# Minibinder design against a Cacopsylla melanoneura zinc finger DNA binding protein

The target is a zinc finger DNA binding protein from Cacopsylla melanoneura, possibly a single domain of it. The site spans helices, strands and loops, and mixes aromatic side chains with many lysines and arginines.

Target sequence: MPGDGTTPERNEGSETGAAGVGTRAKTAALTMEQLAQMMVDMEGRLTKVLSKANSATNEKINKLSSAVKDLDKAHKEKFASMEKSHGDRFASLDMKVLANDASLDNINKEFLEMKSQIVELQREVNELKSAQPVMSDGSLSELNTVKEELEDLRQYTRNRNLVIDGIPVRTGENLSALFLRMGQSLGMNIDPNEIEAIHRLPTRNINTNRAPTIVVQVKSRPLRDNFVSAAKKKRFTLENIGQFESCSGNVFVSEHLTPFRSRLFYEARMMRKNHGFKYAWVKSGKIYLKKDDDPGSRSVEIKCMAKIDQLKSGNH

Starting minibinder, 67 residues: DDDDDDDGGMTLAELREYASDGDEAFWDALDELLEAIPEDDPLWQAYFGEDAEDMSAFQLFQLLRAR

This is the structural model for those sequences.
Amino acid sequence: MPGDGTTPERNEGSETGAAGVGTRAKTAALTMEQLAQMMVDMEGRLTKVLSKANSATNEKINKLSSAVKDLDKAHKEKFASMEKSHGDRFASLDMKVLANDASLDNINKEFLEMKSQIVELQREVNELKSAQPVMSDGSLSELNTVKEELEDLRQYTRNRNLVIDGIPVRTGENLSALFLRMGQSLGMNIDPNEIEAIHRLPTRNINTNRAPTIVVQVKSRPLRDNFVSAAKKKRFTLENIGQFESCSGNVFVSEHLTPFRSRLFYEARMMRKNHGFKYAWVKSGKIYLKKDDDPGSRSVEIKCMAKIDQLKSGNH
Amino acid sequence: DDDDDDDGGMTLAELREYASDGDEAFWDALDELLEAIPEDDPLWQAYFGEDAEDMSAFQLFQLLRAR
């Protein structure tokens, strides 16, 4: 039981007395003192409500301030980690580029050495031709071997080249942009640095050749091979290259062959046309024939005219 | 046997696709012009000889048509 620690008054009567007499009579006319007390009490309650609201608001501000600080710290740590990761990746790429540059320098040195060997072999062949000794079978076989090796080297210098035919000359043309656009049409994202050289061949007859051959030398033989293979499937026309939409005509993409191998490829096409072979093709500067689809039928590389003649005599 | 054999570095399926008739009309047209040239004609040495200039098949086709 609350409140009765002091002798209560029993006297609910004093509460009753106060309630029964003065309270009702004076309720009709509030005293200035009673109104002032109500205002003081109201001010106290408002002060407590405002103080409690301020404390709750400050607590929320402090929690939010702490959360923002934690978020900023986490964000800065993430950025520092990303910067380190990206820096490490760029450094790794730089090392790979440096290694690739060194490899390219070595390949170029080997290429120049091979060109020098070609010149020397050509000189030796010319000396052998001007000397007319009686040729033994061993000497004739050795001469034919040298001729085949020389031709292999001549073709090797062209194995990073492809040729594009049927594209009319335009004033202010950008051949590199054309090649890259053709690559995009094939689904190939070619790095412009892959283009080692690009130019048109000189035309001997300007009146009859308004579309001189474009020769493209690329750094990568796999890129050259993939471009030629994809272009054979694509079947470029002037209409589908862009910039030539008002023109009609076929565009041809092929490997760059030596004149001798171009002759061999012609003879291989004649074997396909007239001598019962099913396939004749060029791959990596080499000429191939295949008789049929039989798994026991192997492809044959054609290195000389004598091989064509041999295959003709065996074909019925 | 192995489908990725060494038929010039291609499988049979790749070979059929690579050797499709995509360019055949051009090659047939060029070869018709070449077949008309006698075997003893000096043009064979001029176009395909040791000292012949590099020409594409298309450039050769245009030269032969102009004759």

All structures are computed, and each change in binding is a structure prediction model's judgment of the interface rather than a measurement. Each mutant is made from, and compared with, the working design, meaning the best so far. Target residues are labelled as such; all others belong to the binder.

Mutant 1. Gly22 to Pro and Trp27 to Glu are both in helix 2, where Gly22 grazes target Arg235 and Trp27 lies against target Phe265 and Arg269. The prediction reads as a probable loss in affinity, so the starting design stays. Pro22 rests on target Arg235 and Gln59 gains a hydrogen bond to target Thr213, while Glu27 keeps target Arg269 but loses Phe265. Lost aromatic packing is a plausible cause, though neither mutation is tested alone.

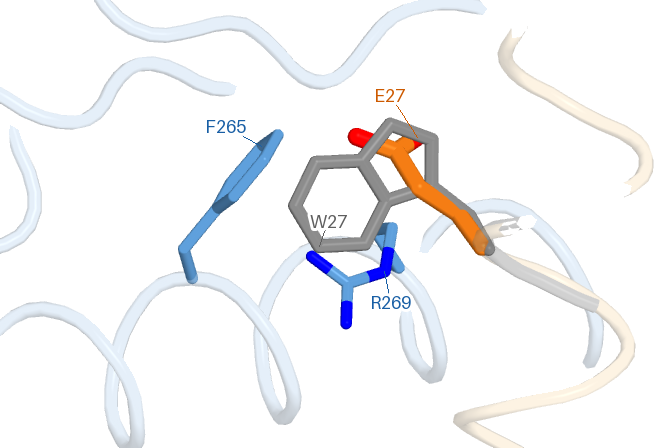
Trp27 to Glu, with the old side chain gray, the new one orange, and target Phe265 and Arg269 blue. The close-ups each come from a single predicted structure, whose polar contacts are dashed; the text counts only contacts that most of the models share.

Mutant 2. Gly22 to Asp, at the edge of target Arg235, comes with Arg65 to Lys, at a helix 4 position with no stable target contact. The mutant is predicted to perform far worse than the working design and is dropped. The model cannot place it reliably, and the old contacts do not explain why.

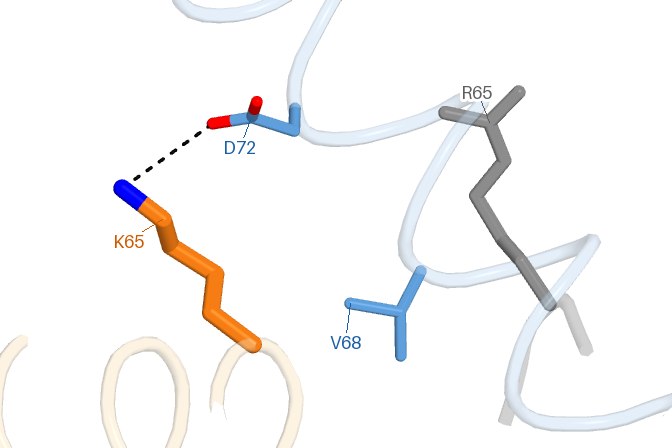
Arg65 to Lys near target Val68 and Asp72, with the old binder overlaid on the new pose.

Mutant 3. Gly8 to Met and Glu53 to Leu alter two loops. Gly8 brushes target Lys283 and Tyr288, and Glu53 brushes target Pro259. The computed call on binding is strongly unfavorable, and neither is kept. The binder's position becomes uncertain; hydrophobic side chains may be a poor fit for these peripheral loops.

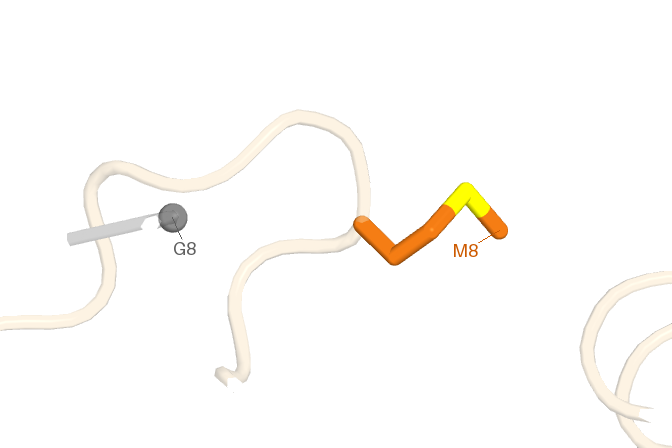
Gly8 to Met, with the old binder overlaid on the new pose and no target residue close enough to draw.

Mutant 4. Tyr47 to Phe removes a hydroxyl in helix 3, and Glu53 to Asp shortens a loop acid. Both original residues only skim target Pro259. The model expects greatly diminished binding, so the pair is discarded. No dependable pose emerges, a result that such light contacts do not account for.

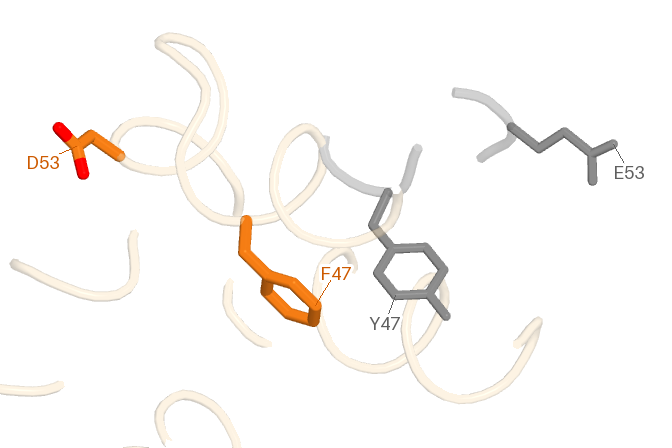
Tyr47 to Phe and Glu53 to Asp, with the old binder overlaid on the new pose and no target residue in range.

Mutant 5. Gly22 to Ile adds bulk beside target Arg235. Phe58 to Asp replaces a helix 4 ring that sits against target Asp165, Gly166 and Phe252. Predicted binding deteriorates sharply, and the working design stands. The new contacts cannot be read with confidence. Asp58 would lose the ring's packing and face another acid, a likely penalty, although Ile22 may contribute.

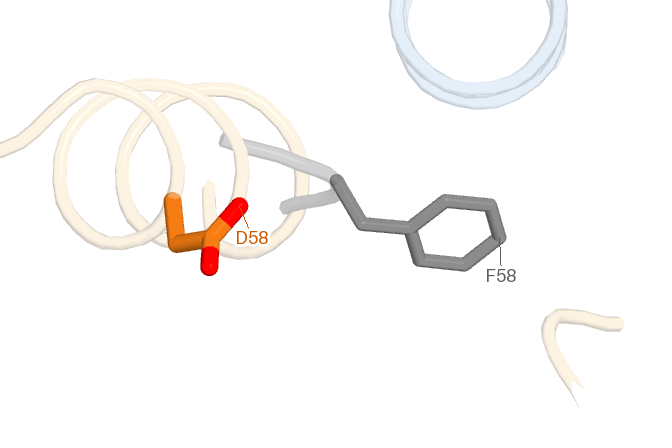
Phe58 to Asp, with the old binder overlaid on the new pose and no target residue in range.

Mutant 6. Asp6 to Glu lengthens a loop residue salt-bridged to target Arg298, and Glu24 to Gln neutralizes the helix 2 partner of target Arg272. The modelled binding outcome is a large loss, and both are dropped. The model settles on no clear arrangement. Removing the charge at 24 or shifting it at 6 could weaken the pairing with these arginines.

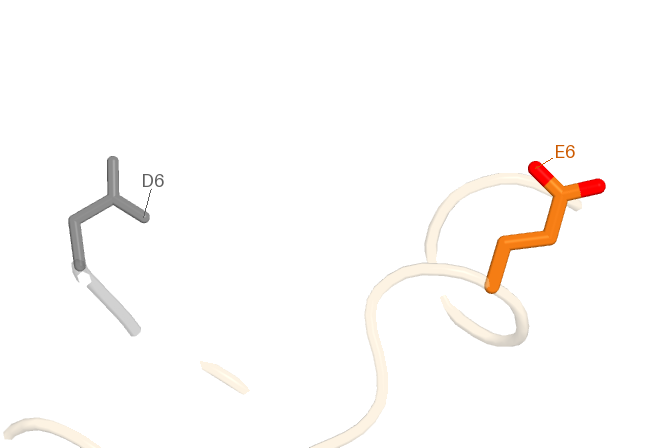
Asp6 to Glu, with the old binder overlaid on the new pose and no target residue in range.

Mutant 7. Trp27 to Met and Asp31 to Ser change one face of helix 2. Trp27 contacts target Phe265 and Arg269; Asp31 fits against target Tyr266 and Met270 and forms a salt bridge with that same arginine. The prediction points to a large loss in affinity, so neither is kept. Placement is unreliable, perhaps because a ring and a charge leave the same patch together.

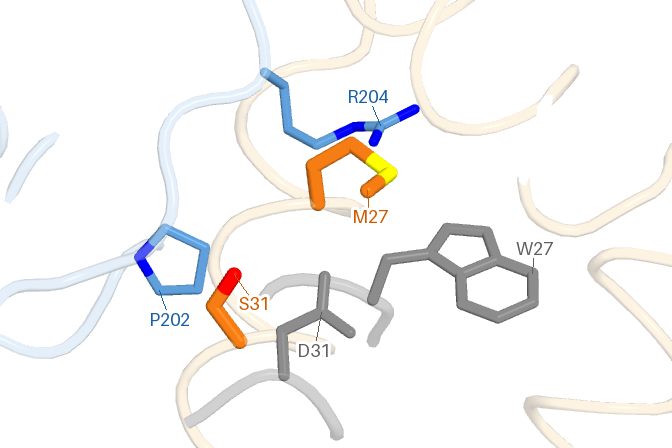
Trp27 to Met and Asp31 to Ser near target Pro202 and Arg204, with the old binder overlaid on the new pose.

Mutant 8. Tyr18 to Gln in helix 1 accompanies Phe26 to Val in helix 2. Tyr18 lies against target Ser229, Lys232 and Trp281, with hydrogen bonds to target Lys232 and the backbone of target Val282. Phe26 meets target Phe252. The mutant is predicted to perform worse than the working design and is set aside. Val26 retains its partner, but Gln18 makes only glancing contact. Arg16 and Ala19 leave target Tyr279 as Leu12 reaches it, and Gly8 and Gln59 gain hydrogen bonds. The contacts suggest, without proving, that losing the tyrosine's packing costs most.

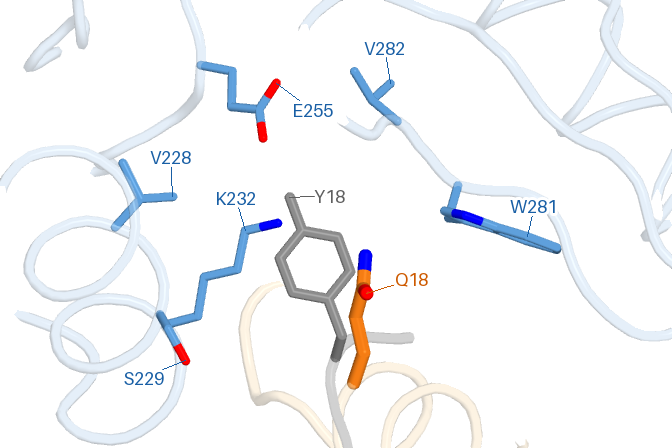
Tyr18 to Gln among target Ser229, Lys232, Trp281 and Val282.

Mutant 9. Asp31 to Tyr replaces the acid paired with target Arg269. Gln59 to Met changes a helix 4 residue lightly touching target Asp165, Leu201, Pro202 and Thr213. The computed effect on binding is strongly unfavorable, and the mutant is dropped. Its pose is uncertain, but a bulky, neutral ring at 31 cannot form the salt bridge and may crowd target Tyr266 and Met270.

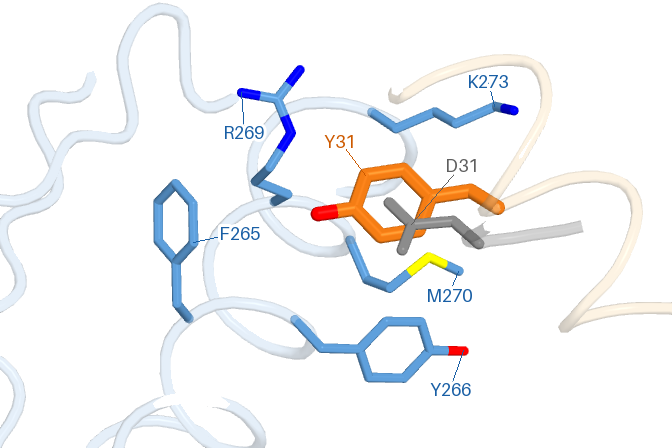
Asp31 to Tyr with target Phe265, Tyr266, Arg269, Met270 and Lys273.

Mutant 10. Glu24 to Ala and Leu30 to Asp both fall in helix 2. Glu24 pairs with target Arg272, while Leu30 just reaches target Arg269. The model expects much weaker binding, so neither carries forward. It finds no trustworthy pose. Ala24 cannot make the salt bridge, and a charge replacing Leu30 might disturb the binder's own packing.

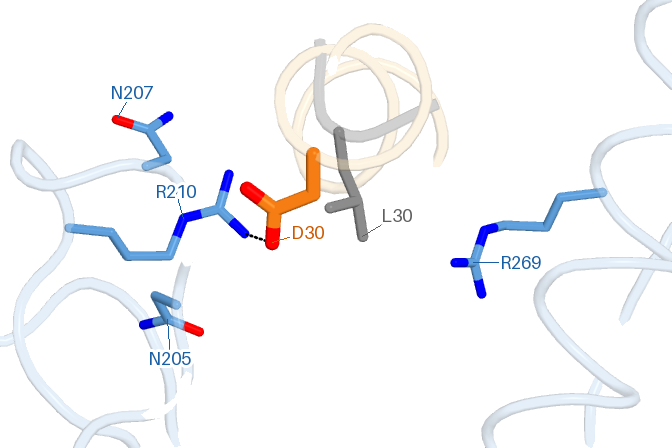
Leu30 to Asp with target Asn205, Asn207, Arg210 and Arg269.

Mutant 11. Ala52 to Arg and Asp54 to Ala lie in the loop before helix 4. Ala52 rests on target Pro259; Asp54 makes a salt bridge to target Arg158 and a hydrogen bond to target His256. Predicted binding deteriorates greatly, and the pair is discarded. Neither new residue holds a target contact, and Trp44 leaves target Arg263. Phe48 reaches target Tyr266 and Glu50 pairs with target Arg154, apparently without compensating. A more positive loop probably suits this basic patch less well.

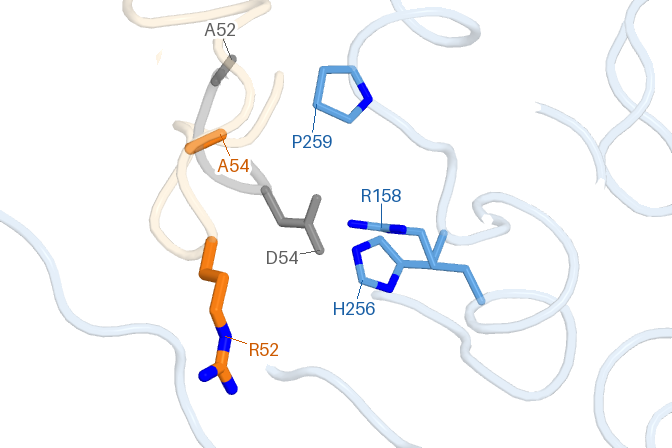
Ala52 to Arg and Asp54 to Ala with target Arg158, His256 and Pro259.

Mutant 12. Glu35 to Arg reverses the charge of a helix 2 residue that contacts target Met270 and pairs with target Lys273. Glu53 to Met removes the acid near target Pro259. Against the working design, the modelled outcome is a large loss of binding, and both are dropped. No pose is well supported. Repulsion between Arg35 and target Lys273 is plausible, but every mutant that changes Glu53 so far also fares badly.

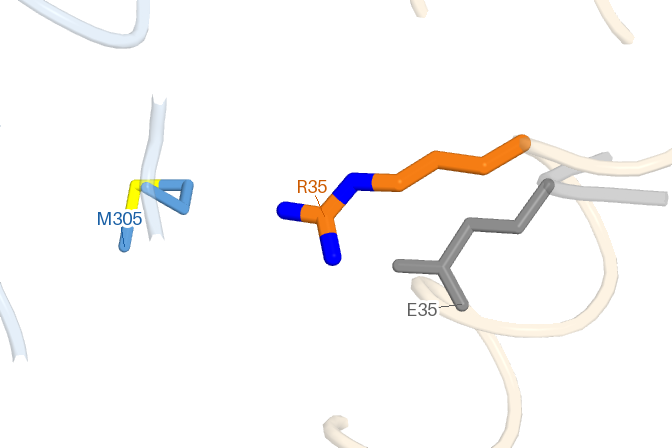
Glu35 to Arg near target Met305, with the old binder overlaid on the new pose.

Mutant 13. Asp5 to Tyr changes a loop residue grazing target Arg298, and Tyr18 to Leu removes the ring lying against target Lys232 and Trp281. The prediction reads as a steep fall in affinity, so the starting design stays. The binder has no reliable placement. Leucine, like glutamine, may be unable to replace the flat ring at 18, though neither substitution is isolated.

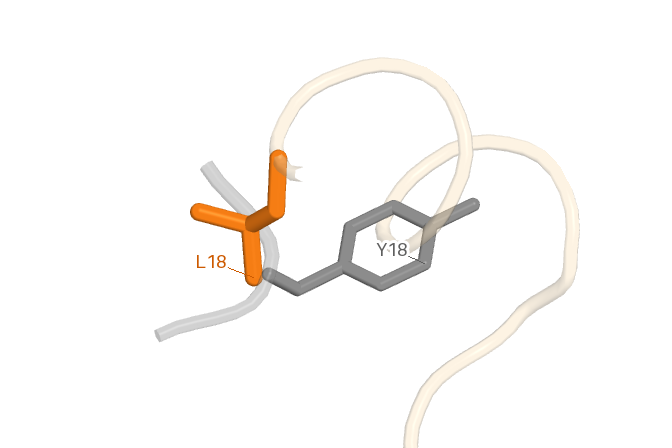
Tyr18 to Leu, with the old binder overlaid on the new pose and no target residue in range.

Mutant 14. Asp23 to Gln and Trp27 to Tyr are in helix 2. Asp23 skims target Lys232 and Phe252, and Trp27 lies against target Phe265 and Arg269. The mutant is predicted to perform better, and both mutations enter the working design. Gln23 packs against target Phe252 and hydrogen-bonds to the backbone of target Val253, while Tyr27 keeps both of the tryptophan's partners. Elsewhere, Gly8, Glu24 and Glu39 gain contacts with target Trp281, Arg272 and Arg263, respectively. Arg16 leaves target Tyr279, Tyr18 loses its bond to target Val282, and Asp54 loses its salt bridge. Glutamine's longer reach and a ring retained at 27 may explain the gain, but their shares cannot be separated.

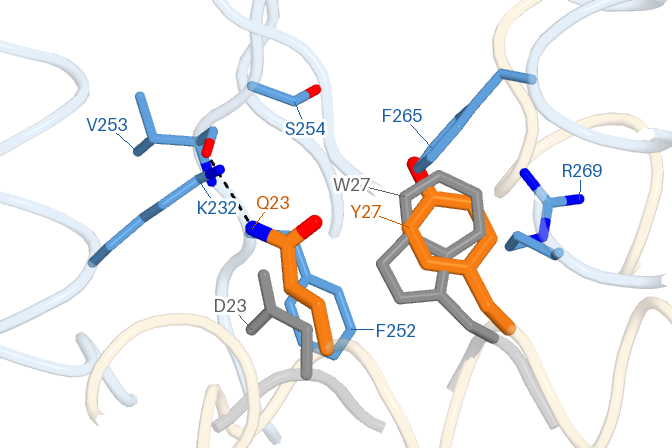
Asp23 to Gln and Trp27 to Tyr with target Lys232, Phe252, Val253, Ser254, Phe265 and Arg269.

Mutant 15. Gly22 to Pro is paired with Leu63 to Glu. Gly22 now brushes target Arg235 and Phe252, and Leu63 in helix 4 leans on target Arg204. The computed call on binding is favorable, and both are kept. Pro22 sits against target Arg235, whereas Glu63 only grazes target Arg204. Ser20 gains a hydrogen bond to target Arg235, Asp21 and Gln23 engage target Lys232, and Glu24 loses its packing against target Arg272 but keeps the salt bridge. Proline may steady the start of helix 2, and Glu63 may suit the basic surroundings. Since Pro22 also appears in mutant 1, that loss more likely comes from Glu27.

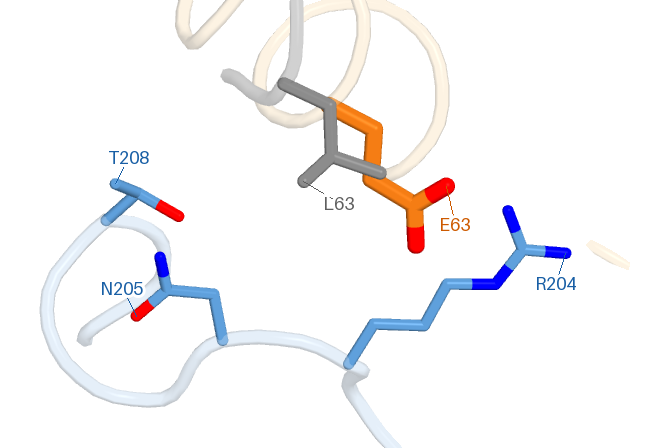
Leu63 to Glu with target Arg204, Asn205 and Thr208.

The best design overall is mutant 15, carrying Gly22 to Pro, Asp23 to Gln, Trp27 to Tyr and Leu63 to Glu. Its predicted binding is far better than the starting design's, and its interface is modelled with confidence, with Asp54 again paired to target Arg158.

Final sequence: DDDDDDDGGMTLAELREYASDPQEAFYDALDELLEAIPEDDPLWQAYFGEDAEDMSAFQLFQELRAR

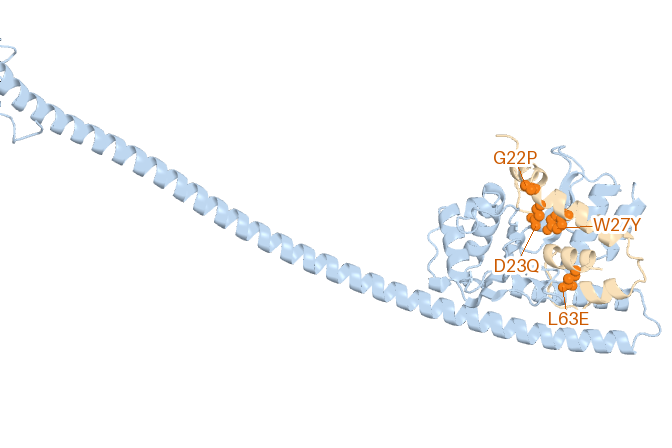
The final complex, with the target pale blue, the binder pale orange, and side chains that differ from the start as orange spheres.

The predictions favor aromatic packing surrounded by well-placed acids, although paired mutations make each single preference an inference. The favored rings are Tyr18 against target Lys232 and Trp281, Tyr27 against target Phe265 and Arg269, and Phe58 against target Asp165 and Gly166. Met10, Leu15, Trp44 and Phe48 add packing but are never varied. Acids at 24, 31, 35 and 54 meet target Arg272, Arg269, Lys273 and Arg158, respectively. The model also favors Gln23 together with Tyr27, and Pro22 together with Glu63. It disfavors mutants that remove the key rings or neutralize or reverse those acids, and even conservative changes at the rim, such as those at 47 and 53, can carry a large predicted cost.